# Substitutions in a nanobody against a Protofrankia oxidoreductase

The target was an LLM class flavin-dependent oxidoreductase from Protofrankia.

Target sequence, possibly a single domain of the protein: MTSAPLAGGYPADSRPFRLGFLSHVHGAGRSARTVYRDLVEFFVAAEELGFDGGFVAQHHLRQDYGRLPSPLVLLAAVAERTSRIELGTAVVTLPLEDPLRLAEDAAVLDELSGGRVQLGLGSGGANLDAFAAFGRDIERGRELFVDAVRTVDGILRGGRPRAPAQRPAGGLSLNPPASGLANRIWQATSSADGAQLAASLGHGLMLGSAVHDPRAPCSARSPRRT

Starting nanobody (VHH), numbered sequentially rather than by an antibody scheme: EVQLVESGGGLVQAGGSLRLSCAASGSFSSPNIMGWYRQAPGKQRVVVASISNEGITKYSNSVKGRFTISRDNAKNTVYLQMNSLKPEDTAVYYCWLLDIDGGSYWGQGTQVTVSS

Here is the predicted structure of the unmutated complex.
């Protein structure tokens, strides 16, 4: 709700800037069923009010940070109840994911939603307990993130997963194809190296403070690509 | 322990006006959407109007142009100005708050009766 309209780019009677929200999916003291159901209803109500996009965070094994470990699964339920609102993650904790499985799930959601996915990816370095439980080394979190984000980007741009030795050419491709989704990837970072990585891949940039403040009133703006 | 307390209902002649108020208290999250539903005798509860923290509104077709929803975020209070009332508007009006963390809360309702 905060961006000024760009000169010459928007009709006078429309919403000239993007309006959005971010949920960290807290809901302490309520059942998970109620929290997830009402969050789906929040997306529905927000779409009816003209909001352009909603983003959900990913957290594991620590309810005090948030209660949604599978944002793409929740957003699939939202996709079936909505028709226009953008469906975003802020963010997938990429070092805890298999990059191919993530790309497959995001591509399926993008098809189910009619191209409304906004895929936010981050390193998730604040949750030591989750890294240990997933058998991942948090000290290698940035290395895991860089490798995974390059892999996800390559797969989503129509590249091939790593081919088995017996089929070196043309044998594997993402199913479903994900044309266009690679142009809606965002990286959450606060470092210069992270910003350079995002720029090199043509990804948007989410500033970490905006992503990690669950109590701030939120008007999610499309990060600039430059 | 979120409480929504409605006021302003009553009996009014057709063509008249009423203003409903609903104050929310307790622990609920922002942003949120507040609104009004109504339930006529023997009917299901249906949406009347809703409003976001930023003042973005939506109205059901049956009240558009006659009802105005507004809110005071500092007081966590939503209002419904009801003009040009018709007997068909007779119902119990319920205040509603839905927050971003999945909290959904209802008031006890206030009766509006429009006589012909």
């Amino acid at each position: 709700m905060t961006s000024a309209p760009l000169a010459g780019g928007y009709p006078a009677d429309s919403r000239p800037f993007r309006l959005g929200f971010l949920s960290h999916v807290h809901g302490a003291g309520r059942s998970a069923r109620t929290v997830y159901r009402d969050l789906v209803e929040f997306f529905v109500a927000a779409e009816e009010l003209g909001f352009d996009g909603g983003f959900v965070a990913q957290h594991h094994l620590r309810q005090d940070y948030g209660r949604l470990p599978s944002p793409l699964v929740l957003l699939a339920a939202v996709a079936e109840r909505t028709s226009r609102i953008e469906l975003g993650t802020a963010v997938v904790t990429l070092p805890l994911e298999d990059p191919l499985r993530l790309a497959e799930d995001a591509a399926v959601l993008d098809e189910l939603s009619g191209g409304r996915v906004q895929l936010g990816l981050g390193s998730g370095g604040a949750n030591l307990d989750a890294f240990a439980a997933f058998g991942r080394d948090i000290e290698r979190g940035r290395e895991l993130f860089v490798d995974a984000v390059r892999t996800v980007d390559g797969i989503l741009r129509g590249g091939r997963p790593r081919a088995p030795a017996q089929r070196p050419a043309g044998g594997l491709s993402l199913n479903p194809p994900a044309s266009g989704l690679a142009n809606r990837i965002w990286q959450a970072t606060s470092s210069a190296d992270g910003a350079q990585l995002a720029a090199s891949l043509g990804h948007g940039l989410m500033l970490g403070s905006a992503v990690h403040d669950p109590r701030a009133p939120c008007s999610a703006r499309s990060p600039r690509r430059t | 322990e979120v409480q929504l307390v409605e006021s302003g209902g009553g009996l009014v002649q057709a063509g008249g006006s009423l203003r409903l108020s609903c104050a929310a208290s307790g622990s609920f999250s922002s942003p949120n959407i507040m609104g009004w539903y109504r339930q006529a005798p023997g009917k299901q509860r249906v949406v009347v109007a809703s409003i976001s923290n930023e003042g973005i509104t939506k109205y059901s077709n049956s009240v558009k142009g006659r009802f105005t929803i507004s809110r005071d975020n500092a007081k966590n209070t939503v209002y419904l100005q009801m003009n040009s009332l018709k007997p068909e508007d007779t119902a119990v009006y319920y205040c509603w708050l839905l927050d971003i963390d999945g909290g959904s809360y209802w008031g006890q309702g206030t009766q509006v009766t429009v006589s012909s």

All structures and outcomes described here were computed predictions, not laboratory measurements.

## Step 1. D99->Y/D101->W

Two aspartates in the binder's CDR3 loop were replaced with large aromatic residues. D99 had only grazed target R30 and F42, while D101 had packed against target H26.

The predicted interaction between the target and the D99->Y/D101->W variant suffered greatly. The variant could not be placed on the target with confidence, so there were no new contacts to inspect. The rings may have crowded the loop, or a useful carboxylate may have been lost. The starting design remained the parent.

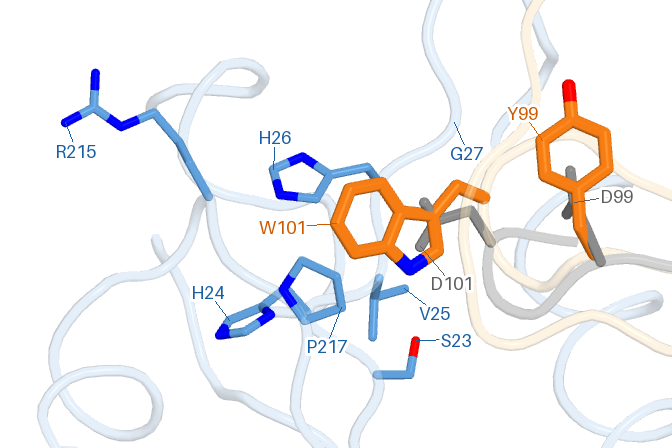
D99->Y/D101->W near target S23 through G27, R215 and P217, with old side chains in gray, new ones in orange and target residues in blue. Dashes in these pictures mark polar contacts in a single prediction; some don't hold up in repeat predictions, and the text doesn't count them.

## Step 2. G102->D

Binder G102, also in CDR3, became aspartate. The glycine had made only glancing contact with target R30, T34, V35, D38 and L39.

G102->D made predicted binding essentially no different. The backbone of D102 formed a hydrogen bond to target R30, while binder L98 lost its packing against target E41. The position apparently had room for a small side chain, and the gain and loss may have cancelled. The substitution was not kept.

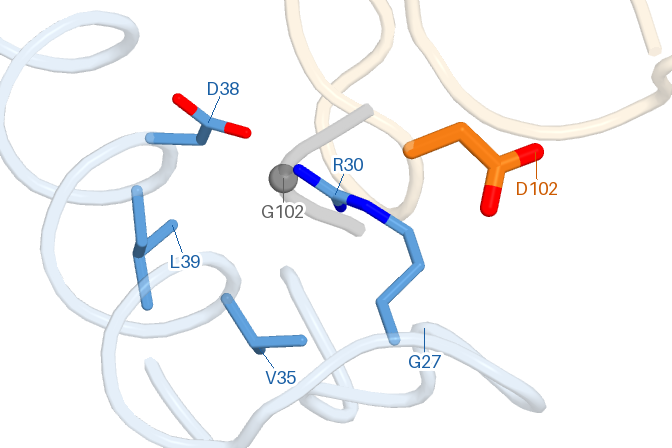
G102->D among target G27, R30, V35, D38 and L39.

## Step 3. T57->I/S104->M

Two small hydroxyl-bearing residues of the binder gave way to hydrophobic ones. T57 in CDR2 had brushed target L49, and S104 in CDR3 had rested against target D38.

In the prediction, T57->I/S104->M was a loser for binding by a wide margin. No reliable bound structure emerged, so the contacts offered no explanation and neither substitution could be blamed alone. The parent was unchanged.

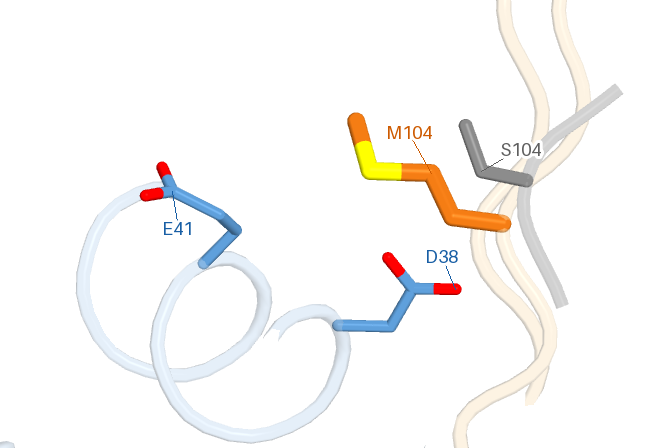
S104->M beside target D38 and E41.

## Step 4. S104->Y

Binder S104 was next changed on its own, to tyrosine. The serine had packed against D38, in a helix of the target.

Judged against the parent, S104->Y conferred greatly improved predicted binding. Y104 kept the contact with target D38 and also reached E41, about one helical turn along. Its ring probably covered a stretch of helix that serine was too short to span, while its hydroxyl remained compatible with the polar surroundings. This variant became the parent.

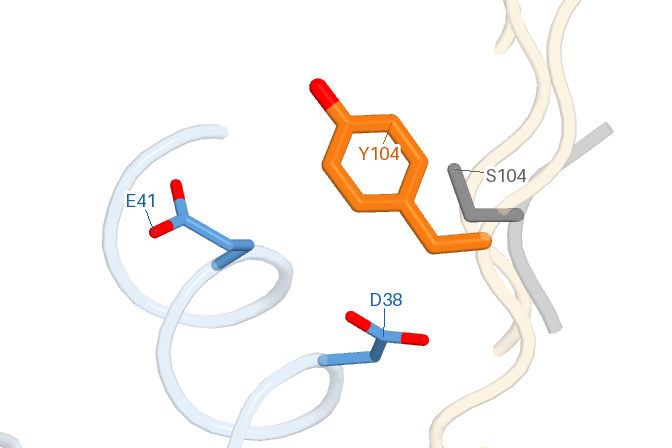
S104->Y beside target D38 and E41.

## Step 5. L98->I/Y104->S

In CDR3, binder L98 became isoleucine and Y104 returned to serine. The leucine had lain against target E41 and F42, and the tyrosine against target D38 and E41.

What L98->I/Y104->S did, in essence, was sharply reduce predicted binding. I98 touched the same target residues as leucine had. S104 packed against target D38 and hydrogen-bonded to it through its own backbone, but did not reach E41. Binder D101 also lost a hydrogen bond that it had made in the parent to the backbone of target V25. Given step 4, removing the tyrosine probably contributed, although this pair could not separate the two effects. Both substitutions were discarded.

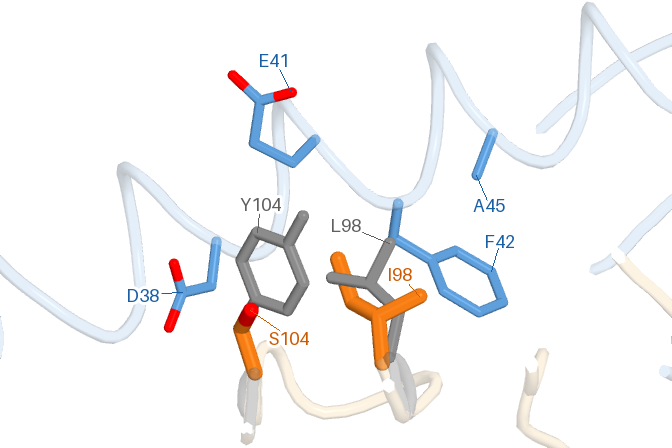
L98->I/Y104->S with target D38, E41, F42 and A45.

## Step 6. G103->V/Y104->R

Neighboring CDR3 residues were changed to valine and arginine. Binder G103 had lightly touched target R30 and D38, while Y104 had covered target D38 and E41.

Computed binding strength for the G103->V/Y104->R variant was far lower than for the parent, and no dependable placement on the target was found. Arginine might have been expected to suit two acidic neighbors, but any such attraction was not enough in this pair. Loss of the ring, or a branched valine where the loop needed glycine's flexibility, could have been responsible. The parent was retained.

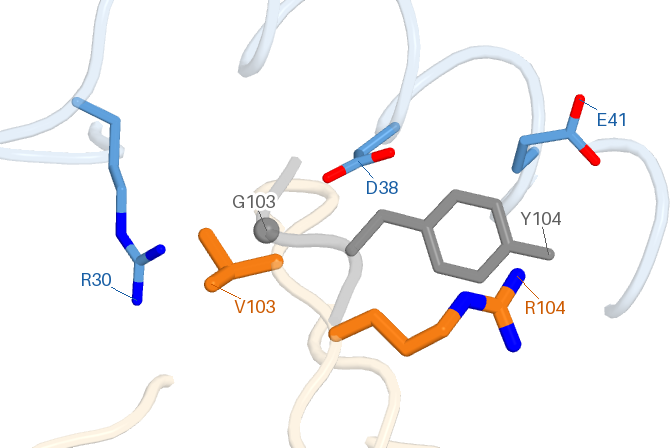
G103->V/Y104->R near target R30, D38 and E41.

## Step 7. S52->F/Y104->S

Binder S52 in CDR2, which had sat against target F51, became phenylalanine. At the same time Y104, the partner of target D38 and E41, reverted to serine.

The modelled interaction between the target and the S52->F/Y104->S variant suffered. F52 contacted target F51 and additionally C218, but S104 packed only against D38, and binder I33 lost its contact with target A46. Losing the tyrosine was a plausible cause. Whatever phenylalanine did on its own, it did not make up the difference, and the pair was dropped.

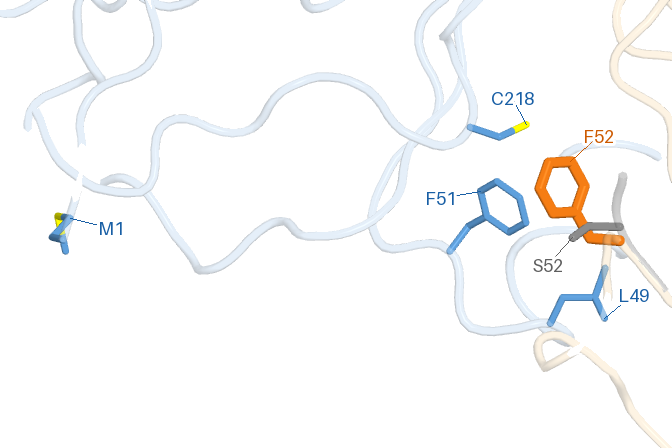
S52->F with target M1, L49, F51 and C218.

## Step 8. L98->I

The isoleucine substitution at binder position 98 was now made alone, with Y104 in place. L98 had packed against target E41 and F42.

L98->I made predicted binding much weaker, and the variant had no trustworthy bound arrangement. Leucine and isoleucine are equal in size and similarly hydrophobic, so shape was the likely cause. Isoleucine branches closer to the backbone, which may have fitted poorly against the target helix or disturbed the base of CDR3. The parent kept its leucine.

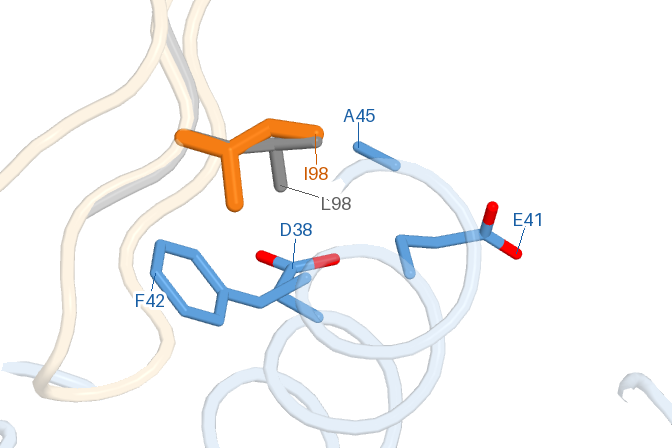
L98->I, with the variant laid onto the parent's pose, beside target D38, E41, F42 and A45.

## Step 9. Y104->N

Binder Y104, which had spanned target D38 and E41, was replaced with the smaller, polar asparagine.

Y104->N counted as a loser for predicted binding. N104 packed against target D38 and formed a hydrogen bond with it, but its position no longer packed against E41. The bond from binder D101 to the backbone of target V25 also disappeared. A local hydrogen bond seemed a poor exchange for the broad surface of a ring, perhaps because water competes for such bonds. Tyrosine stayed.

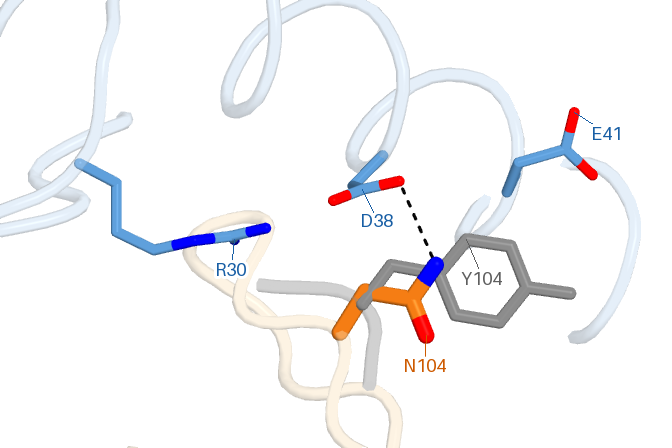
Y104->N near target R30, D38 and E41.

## Step 10. P31->V/E54->V

Valine was introduced at binder P31 in CDR1 and E54 in CDR2. In the parent, P31 had only skimmed target M1 and F42, and E54 had been similarly marginal to target T2 and F51.

Relative to the parent, P31->V/E54->V conferred greatly diminished binding in the prediction. The nanobody shifted on the target, leaving V31 without a consistent partner and V54 against target P217. Binder I33 lost target A46, and binder D101 lost its bond to the target V25 backbone. One or both original residues may have helped to set loop shape or binding orientation despite touching little. Neither substitution was carried forward.

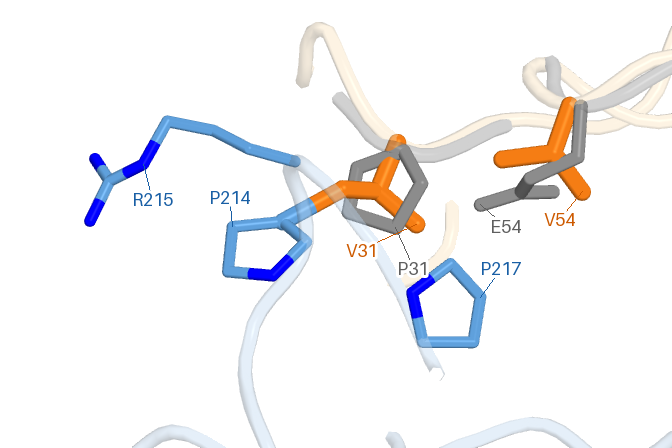
P31->V/E54->V, with the parent laid onto the new pose, near target P214, R215 and P217.

## Step 11. I100->V

Binder I100 in CDR3 was shortened by one carbon to valine. It had packed against target strand residues F21, L22 and S23 and helix residue F42, and its backbone had hydrogen-bonded to S23.

The basic effect of I100->V was to boost predicted binding. V100 kept all of those interactions except the packing against L22. Its neighbor D101 gained hydrogen bonds to target S23 and the backbone of target H24, although binder Y104 ceased to pack against target E41. The smaller side chain may have let the loop settle so that D101 was better placed. The result also suggested that the E41 contact was not the whole of the tyrosine's value. This variant, carrying V100 and Y104, became the parent.

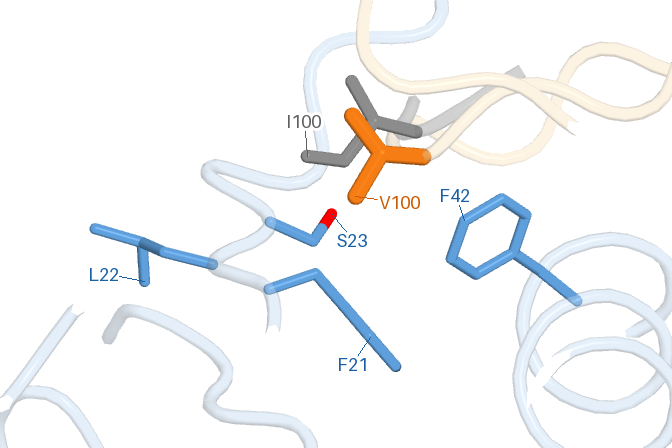
I100->V among target F21, L22, S23 and F42.

## Step 12. S52->E

Binder S52, the CDR2 residue lying against target F51, was changed to glutamate.

Predicted binding strength for the S52->E variant fell far below that of the parent, and its position on the target was uncertain. This part of the target, around F51, L49 and L19, was largely nonpolar, and burying a carboxylate there would probably have been costly. Serine was retained.

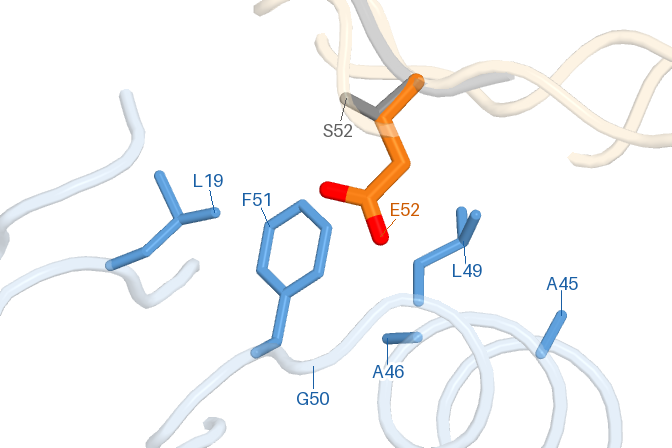
S52->E, with the variant laid onto the parent's pose, near target L19, A45, A46, L49, G50 and F51.

## Step 13. L98->G

Binder L98, still packed against target E41 and F42, was replaced with glycine.

The computed interaction between the target and the L98->G variant suffered severely, with no convincing complex obtained. Removing the side chain probably uncovered part of target F42 and loosened CDR3. Together with step 8, this suggested that the position needed both the bulk and the particular shape of leucine. The parent stood.

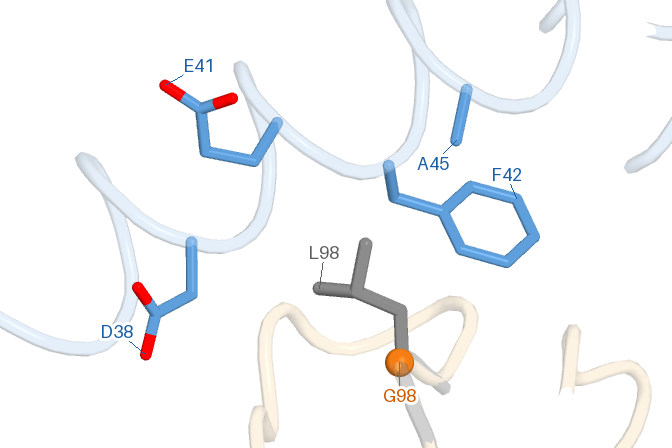
L98->G, with the variant laid onto the parent's pose, beside target D38, E41, F42 and A45.

## Step 14. V100->S

Binder V100 became serine. The valine had contacted target F21, S23 and F42, with a hydrogen bond from its backbone to S23.

V100->S made modelled binding much weaker. The nanobody moved, and although S100 kept the backbone bond and the F42 contact, it no longer packed against target F21 or S23. The benefit of shortening isoleucine therefore did not extend to serine, which was probably too small and too polar for a site flanked by phenylalanines. Valine remained in the parent.

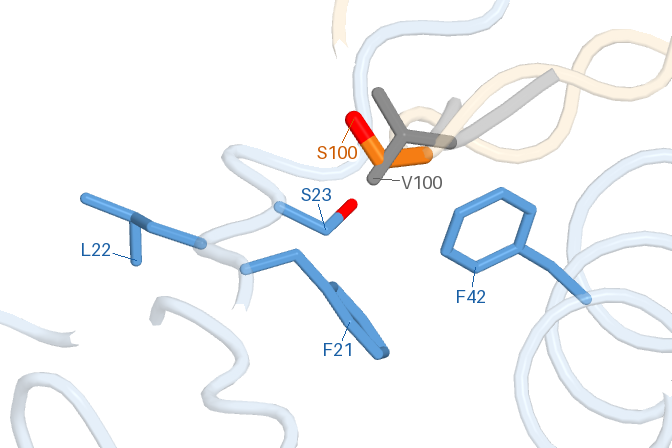
V100->S among target F21, L22, S23 and F42.

## Step 15. I56->L/G102->S

Binder I56 in CDR2 became leucine, and G102 in CDR3 became serine. I56 had packed against target L49, and in the current parent the backbone of G102 had hydrogen-bonded to target R30.

I56->L/G102->S was a winner for predicted binding. The nanobody shifted, with L56 reaching target L19 as well as L49, and S102 preserving the backbone bond to R30. Binder P31 now packed against target F21, and the backbone of binder Y104 gained hydrogen bonds to target R30 and D38, while binder D101 lost its packing against target H26. Leucine may have fitted the nonpolar patch better, or serine may have steadied CDR3, but neither was tested alone. Both were kept.

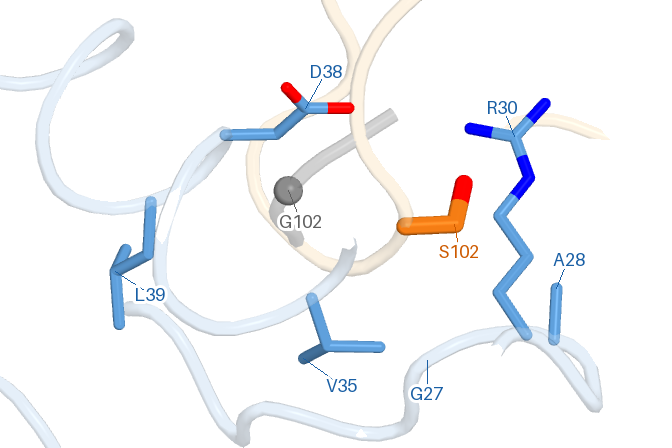
G102->S with target G27, A28, R30, V35, D38 and L39.

## The final design and what the target favored

The best design came from step 15 and carried I56->L/I100->V/G102->S/S104->Y. Its predicted binding was far better than that of the starting nanobody, and its interface was modelled with confidence.

Final sequence: EVQLVESGGGLVQAGGSLRLSCAASGSFSSPNIMGWYRQAPGKQRVVVASISNEGLTKYSNSVKGRFTISRDNAKNTVYLQMNSLKPEDTAVYYCWLLDVDSGYYWGQGTQVTVSS

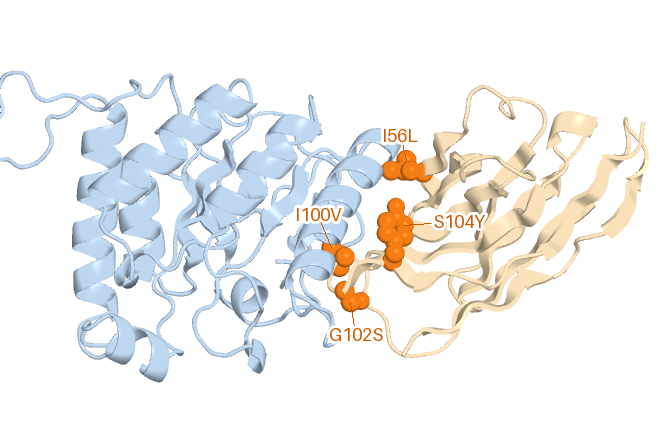
The whole final complex, with the target in pale blue, the binder in pale orange and the side chains that differ from the start as orange spheres.

The predictions favored a closely fitted hydrophobic center in CDR3. Binder position 98 was best as leucine against target F42, and position 100 as a compact valine against target F21, S23 and F42. Tyrosine was preferred to small polar residues at position 104, alongside target D38 and E41, and gave the only large single-step gain.

Polar contacts surrounded this center. Binder D101, never varied alone, hydrogen-bonded to target S23 and the backbones of H24, V25 and G27. Position 102 accepted small residues whose backbone could bond to target R30, against which binder Y105 also packed.

CDR1 and CDR2 covered the adjoining nonpolar surface. Binder P31 lay against target F21, and binder I33 against target F42, A45, A46 and L49. The small, neutral binder S52 met target F51, binder E54 touched target L19, and binder L56 bridged target L19 and L49.

The predictions disfavored isoleucine or glycine at binder position 98, serine at 100, serine or asparagine at 104, and glutamate at 52. They also disfavored D99->Y/D101->W, T57->I/S104->M, G103->V/Y104->R and P31->V/E54->V, although these could be judged only as pairs.